Target, the NIF system FeS cluster assembly NifU N-terminal domain-containing protein from unclassified Candidatus Dependentiae: MVHDELLEHFKYPCNKKEIQNPDFAANSENPSCGDKISIQGIISGDKIVEIGFGGSGCVISQSTASILTEYCKNKTIDELLNINKDNILSLIKLDLGPNRLKCALLCLQVLHEALINFSNKKNK

Starting nanobody, numbered sequentially along the chain: QVQLVESGGGLVQPGRSLRLSCAASGYTIDPYESAWYRQAPGKQRELVASIDFDGSTNYADSVKGRFTISRDNGKNTVYLQMNSLKPEDTAVYYCNVNGGKYWGQGTQVTVSS

Predicted structure:
Amino acid sequence: MVHDELLEHFKYPCNKKEIQNPDFAANSENPSCGDKISIQGIISGDKIVEIGFGGSGCVISQSTASILTEYCKNKTIDELLNINKDNILSLIKLDLGPNRLKCALLCLQVLHEALINFSNKKNK
Amino acid sequence: QVQLVESGGGLVQPGRSLRLSCAASGYTIDPYESAWYRQAPGKQRELVASIDFDGSTNYADSVKGRFTISRDNGKNTVYLQMNSLKPEDTAVYYCNVNGGKYWGQGTQVTVSS
Repeated sequence: MVHDELLEHFKYPCNKKEIQNPDFAANSENPSCGDKISIQGIISGDKIVEIGFGGSGCVISQSTASILTEYCKNKTIDELLNINKDNILSLIKLDLGPNRLKCALLCLQVLHEALINFSNKKNK
Repeated sequence: QVQLVESGGGLVQPGRSLRLSCAASGYTIDPYESAWYRQAPGKQRELVASIDFDGSTNYADSVKGRFTISRDNGKNTVYLQMNSLKPEDTAVYYCNVNGGKYWGQGTQVTVSS
């Protein structure tokens, strides 16, 4: 049920692709286990209109990135910068202990970094 | 725009208490580690306390048992409760979020008779 949905996103991810000439981009890895996530996308006005992710890692890190990037479509930067741990757990429909939650939060960290960097460039 | 604003510093007598606050805006601090650092004149900046997303804390030996880091995710705010203050705690205290990525401007704490 819930576990099967994560496995489906792992096997058939949404948005695992490169974005040409992105407005925002970032990448990071979890030094404990070597999970790697990149996120990039296009903004029109204040909304995400295209988004993609890349990288490698465990089922949780990759599946969460697939689910999160699909959620990001047509959301505002401000909405996305306020996504917290409980929002991620609700999106993946799974309770996680601290170690596995760290895996799920990697893509959120990358998304936040990318959007903050975009906002900083826009203000310069 | 990400901003961290420290408050609660001041001049106090030894043995007294202060509570520092660090209010964050621009994004949620909830999924990240938060920390307090301090820097005395002519000294290197040092970690005082940290709190990770899961509530795990870490403290410098010099403040263990006297200082407590906490946070309120609903208010997007990190706190440092400083009890039994000593003159050697005199420093500018800085809030830090997301592993050193975002810093506040600092708040002065002075402990003197």

All structures and binding effects here are computed rather than measured.

## Variant 1

P31I/F53Y in the nanobody is predicted to be damaging, so the starting sequence remains the working design. In CDR1, I31 keeps proline's contacts with target L105 and L108 and reaches additional neighbours. In CDR2, Y53 adds a hydrogen bond to the target P98 backbone but stops packing against target K85. Binder D30 also loses its salt bridge to K85, which may outweigh the gains.

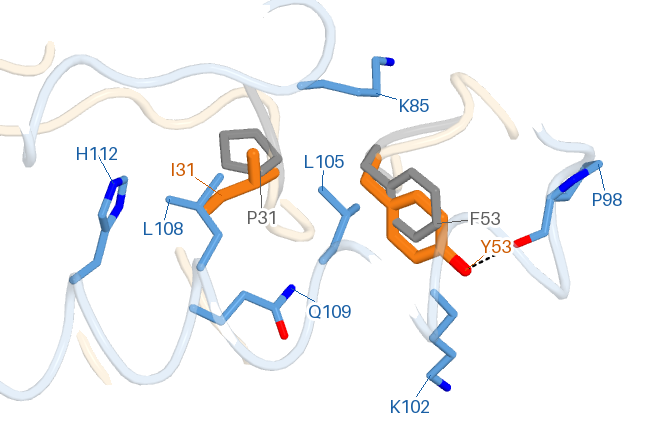
P31I/F53Y, with old side chains gray, new ones orange, and target residues including K85, P98 and L105 blue. The close-ups each come from a single predicted structure, whose polar contacts are dashed; the text counts only contacts that most of the models share.

## Variant 2

Y27R/Y32K is expected to hurt badly, and no reliable complex emerges. In CDR1, Y27 rests against target L81 and I116, while Y32 contacts target Q109 and hydrogen-bonds to H112. Flexible, charged side chains may be poor replacements for that ring packing.

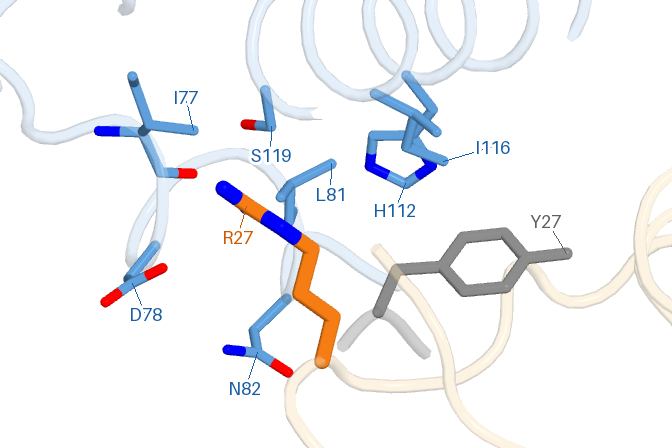
Y27R laid onto the earlier pose, near target L81, H112 and I116.

## Variant 3

With D54T/Y102K, the modelled interaction gets weaker. D54 in CDR2 lies against target P98, which threonine only grazes. In CDR3, lysine gives up tyrosine's packing on target I116 and scarcely reaches N120. Either loss could contribute.

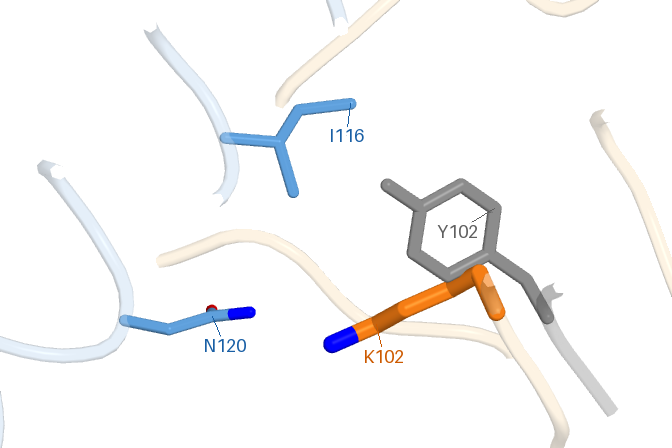
Y102K beside target I116 and N120.

## Variant 4

Y32E/K101Y is computed to be highly unfavorable, leaving the binding geometry uncertain. It removes the ring beside target H112 and the CDR3 charge that pairs with target E113; their effects cannot be separated.

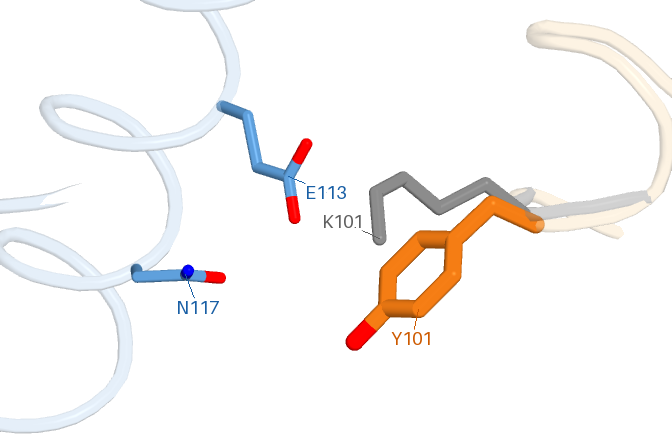
K101Y superimposed on the earlier pose, with target E113 and N117.

## Variant 5

P31V/D54E is predicted to be very damaging and gives no dependable pose. Proline contacts target L105 and L108 while restricting the backbone, so valine may loosen CDR1. The longer glutamate may also fit less well beside target P98.

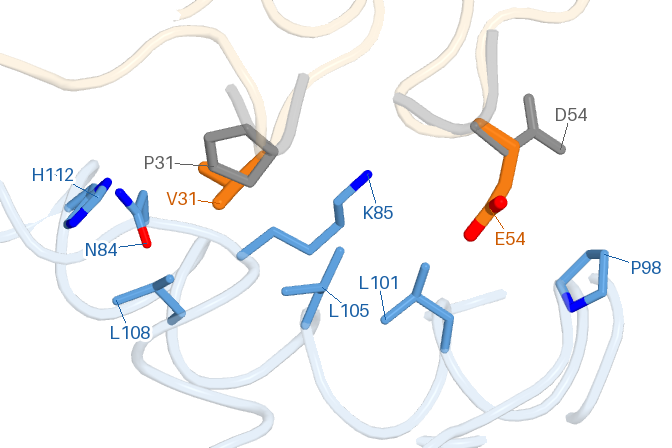
P31V/D54E with target P98, L105 and L108.

## Variant 6

Y27A/T28G makes the modelled interaction much weaker, with no convincing placement. Alanine probably cannot span target L81 and I116 as tyrosine does. T28 forms a backbone hydrogen bond with target L81, which glycine's flexibility could unsettle.

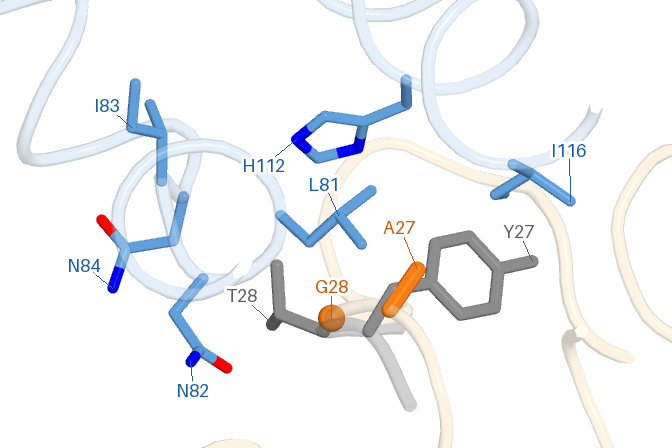
Y27A/T28G near target L81, N82 and I116.

## Variant 7

Y27R/K101I is expected to hurt greatly, and the complex cannot be placed reliably. Arginine again brings charge to hydrophobic target L81 and I116, while isoleucine cannot form the salt bridge to target E113. Either could be responsible.

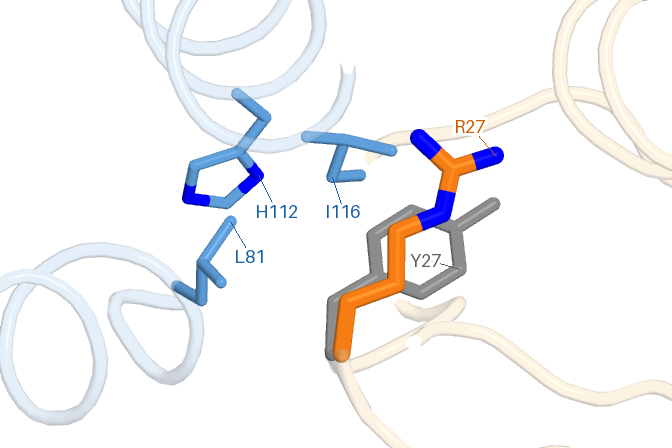
Y27R alongside target L81, H112 and I116.

## Variant 8

Y27F/D54A is computed to be unfavorable. Phenylalanine preserves the contacts with target L81 and I116 without a hydroxyl, whereas alanine hardly meets target P98. That lost packing is a possible cause, but neither mutation is tested alone.

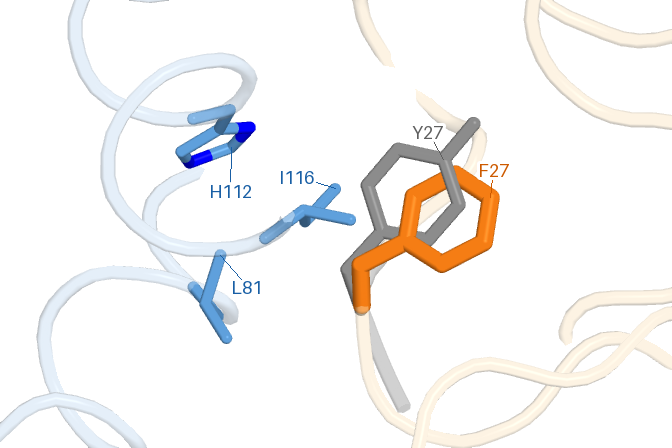
Y27F with target L81, H112 and I116.

## Variant 9

G99K/Y102R is predicted to be advantageous, and both CDR3 mutations enter the working design. Position 99 has no consistent target contact before or after. R102 lies against target I116 as tyrosine did, plausibly through its aliphatic stem. The contacts do not explain the gain.

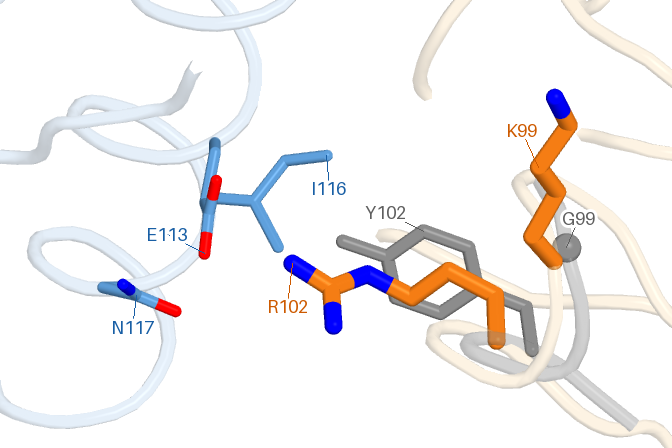
G99K/Y102R with target E113, I116 and N117.

## Variant 10

With Y27M/Y32H added, the modelled interaction gets stronger, and both mutations are carried forward. Methionine keeps the hydrophobic contacts with target L81 and I116. Histidine, a smaller polar ring, retains the packing on target Q109 and H112 and the hydrogen bond to H112.

Elsewhere, binder N98 gains a hydrogen bond to the target Q109 backbone, R102 exchanges target I116 for a hydrogen bond to N120, and D54 loosens from target P98. The smaller CDR1 side chains may let CDR3 settle differently.

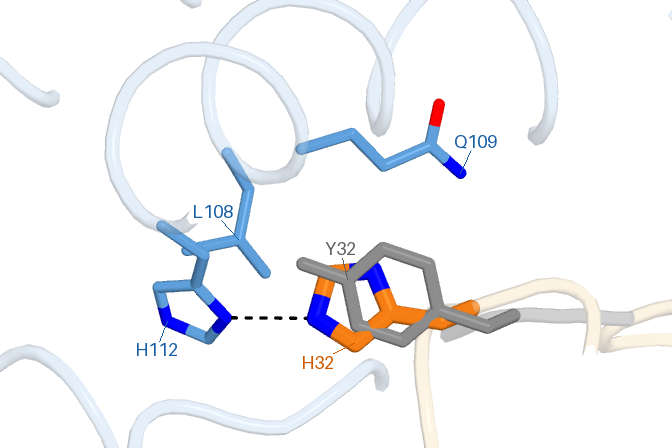
Y32H beside target L108, Q109 and H112.

## Variant 11

N98D/R102Q is predicted to be severely damaging relative to the new working design, and yields no trustworthy pose. Aspartate lacks asparagine's side-chain donor, a likely partner for the target Q109 backbone, and may repel target E113. Glutamine may fall short of target N120.

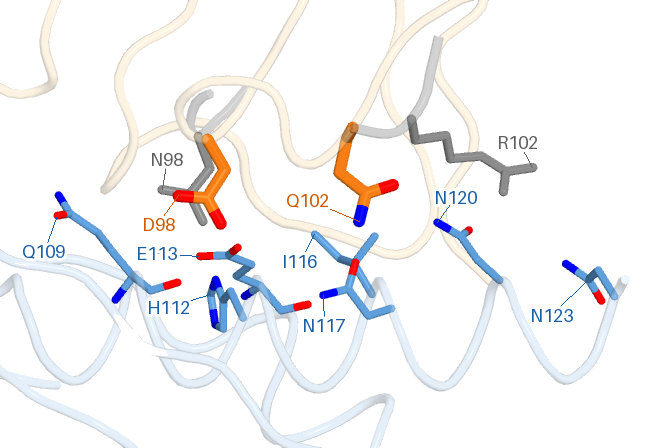
N98D/R102Q laid onto the earlier pose, near target Q109, E113 and N120.

## Variant 12

P31A/D54K is expected to hurt substantially, with the pose unresolved. Alanine offers target L105 and L108 less surface than proline and frees the backbone. D54 only brushes target P98, but reversing its charge could also matter.

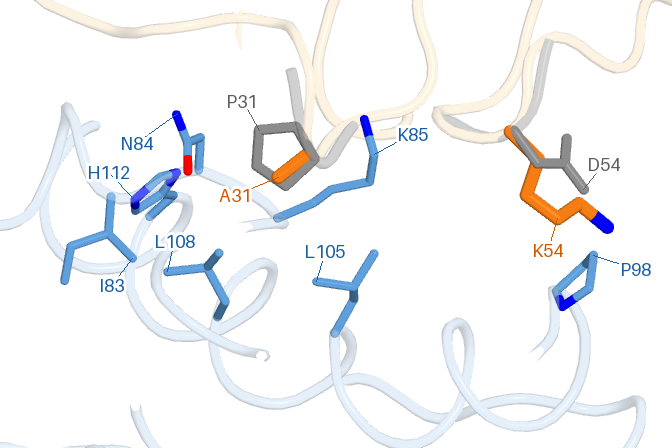
P31A/D54K overlaid on the earlier pose, with target P98, L105 and L108.

## Variant 13

D54N/N98F weakens the modelled interaction. N54 remains peripheral. F98 packs against target Q109 and E113, and binder K99 gains a hydrogen bond to target S28, but the bond from position 98 to the Q109 backbone disappears. This polar patch may prefer an amide to a hydrophobic ring.

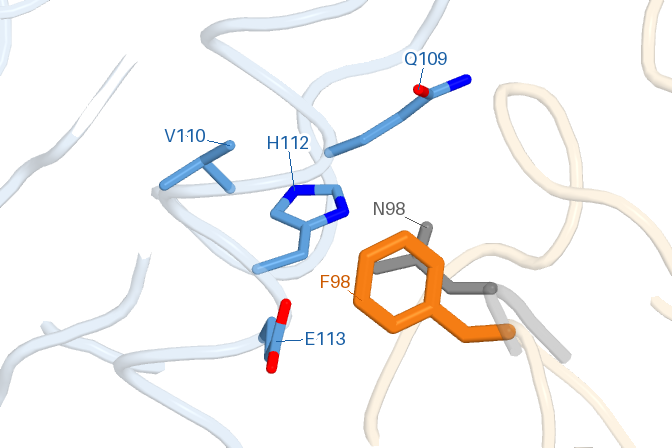
N98F near target Q109, H112 and E113.

## Variant 14

D30E/N98H is computed to be strongly unfavorable. E30 keeps the salt bridge to target K85, but its own backbone no longer bonds to that residue, and binder F53 loses its packing there. H98 makes no lasting contact in place of the bond to target Q109. Precise geometry seems to matter beyond charge.

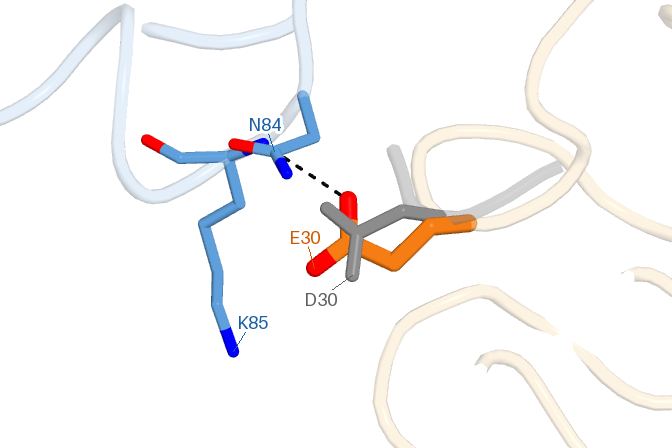
D30E beside target N84 and K85.

## Variant 15

H32L/R102T is predicted to be tolerated, with essentially no change, and is not adopted. Leucine still sits against target Q109 and H112 without histidine's hydrogen bond. Threonine loses the bond to target N120 and only skims I116. Both bonds appear dispensable here, although the mutations could offset each other.

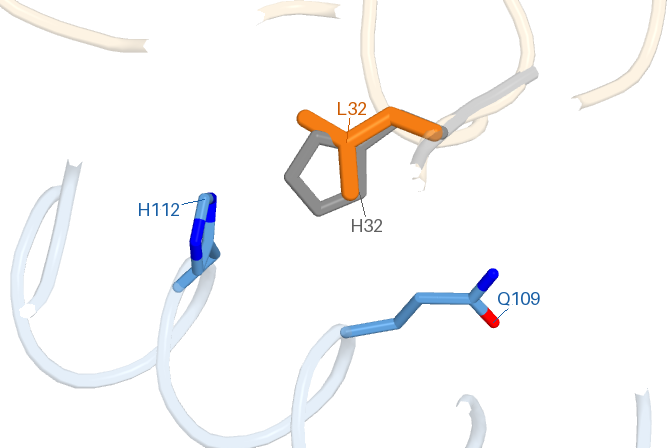
H32L with target Q109 and H112.

## Variant 16

H32L/D54Y leaves the modelled interaction far weaker. L32 packs as in variant 15. Unlike the peripheral aspartate, Y54 contacts target P98, L101 and K102 and hydrogen-bonds to the P98 and N99 backbones. Meanwhile, binder D30 loses its salt bridge, packing and a hydrogen bond with target K85. Since L32 appears in a tolerated pair, the bulky tyrosine is the likelier cause.

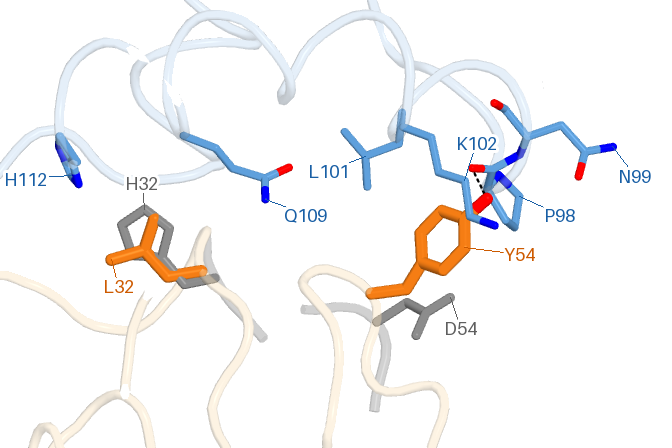
H32L/D54Y with target P98, N99, K102 and H112.

## Variant 17

F53I/D54S is expected to hurt considerably. Isoleucine keeps contact with target L101, K102 and L105, but trades the ring's packing on K85 for a backbone hydrogen bond; S54 stays marginal. Binder K101 regains a salt bridge to target E113, yet D30 and N98 lose hydrogen bonds to target K85 and Q109, respectively, suggesting a costly shift across the interface.

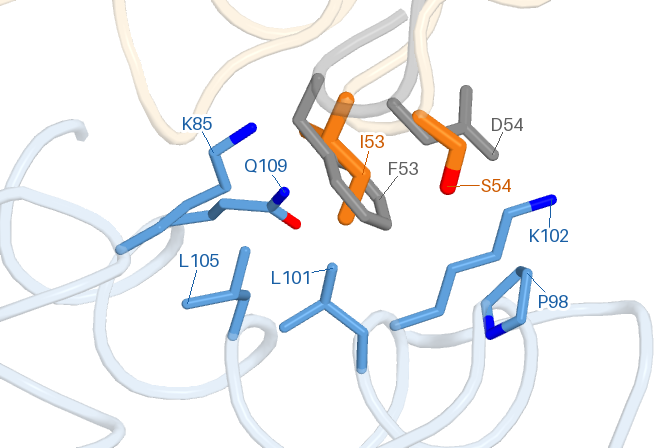
F53I/D54S near target K85, P98, L101 and L105.

## Variant 18

G26D/D30Q is computed to be very unfavorable, with no well-defined complex. Neutral glutamine cannot reproduce the salt bridge to target K85. G26 scarcely meets target L81, but replacing it may strain CDR1.

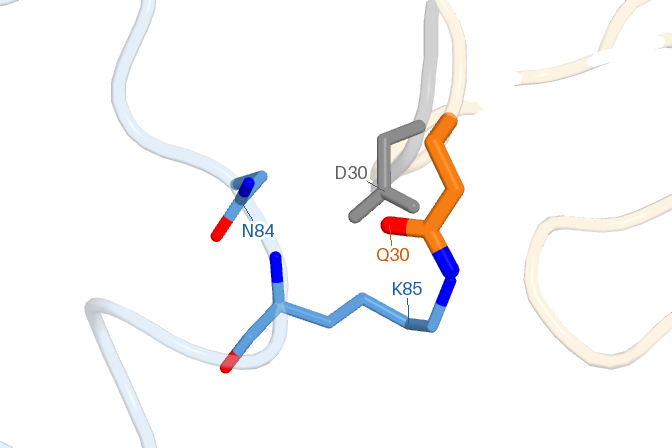
D30Q laid onto the earlier pose, beside target N84 and K85.

## Variant 19

D30G/D52L is predicted to be highly damaging, and no credible pose is found. Glycine removes the carboxylate paired with target K85. Leucine replaces a CDR2 acid at the fringe of target K102, possibly costing further electrostatic attraction.

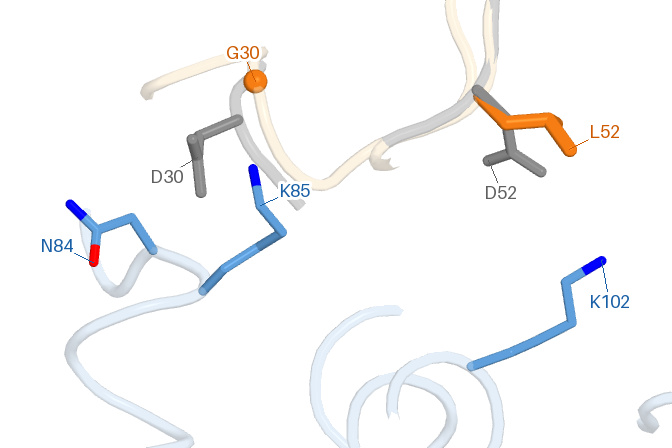
D30G/D52L superimposed on the earlier pose, with target N84, K85 and K102.

## Final design

The best design is variant 10, carrying Y27M/Y32H/G99K/Y102R: QVQLVESGGGLVQPGRSLRLSCAASGMTIDPHESAWYRQAPGKQRELVASIDFDGSTNYADSVKGRFTISRDNGKNTVYLQMNSLKPEDTAVYYCNVNKGKRWGQGTQVTVSS

Its interface is modelled with confidence, and its predicted interaction is much stronger than that of the starting nanobody.

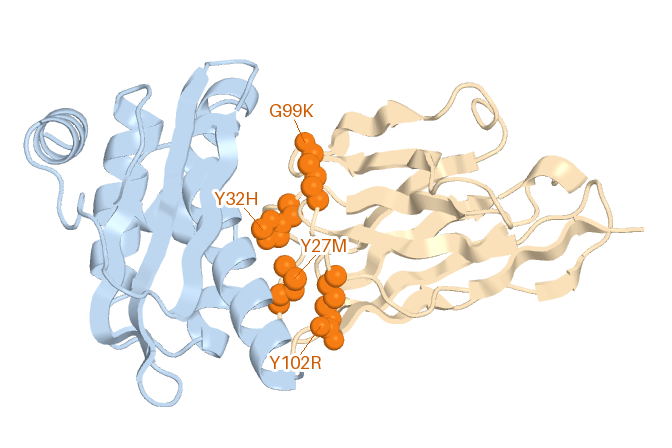
The final complex, with the target pale blue, the binder pale orange, and side chains that differ from the start as orange spheres.

## What the predictions favor

Because the mutations come in pairs, preferences at single positions are inferences. CDR1 appears to carry much of the interface. The predictions favor a sizeable hydrophobic residue at 27 against target L81 and I116, the T28 backbone bond to target L81, aspartate at 30 for target K85, and proline at 31 against target L105 and L108. Position 32 seems to need packing against target Q109 and H112 more than a hydrogen bond, with histidine or possibly leucine serving.

In CDR2, they favor phenylalanine at 53 against target K85, L101, K102 and L105. Aspartate is best retained at 54: despite its slight contact, every variant replacing it is predicted to be damaging. In CDR3, they favor asparagine at 98 for the target Q109 backbone, along with the K99/R102 pair, although R102 appears replaceable in some contexts.

They disfavor charge at 27 or 32, trimming CDR1 side chains to alanine or glycine, and extra contacts gained at the expense of the pairing between binder D30 and target K85.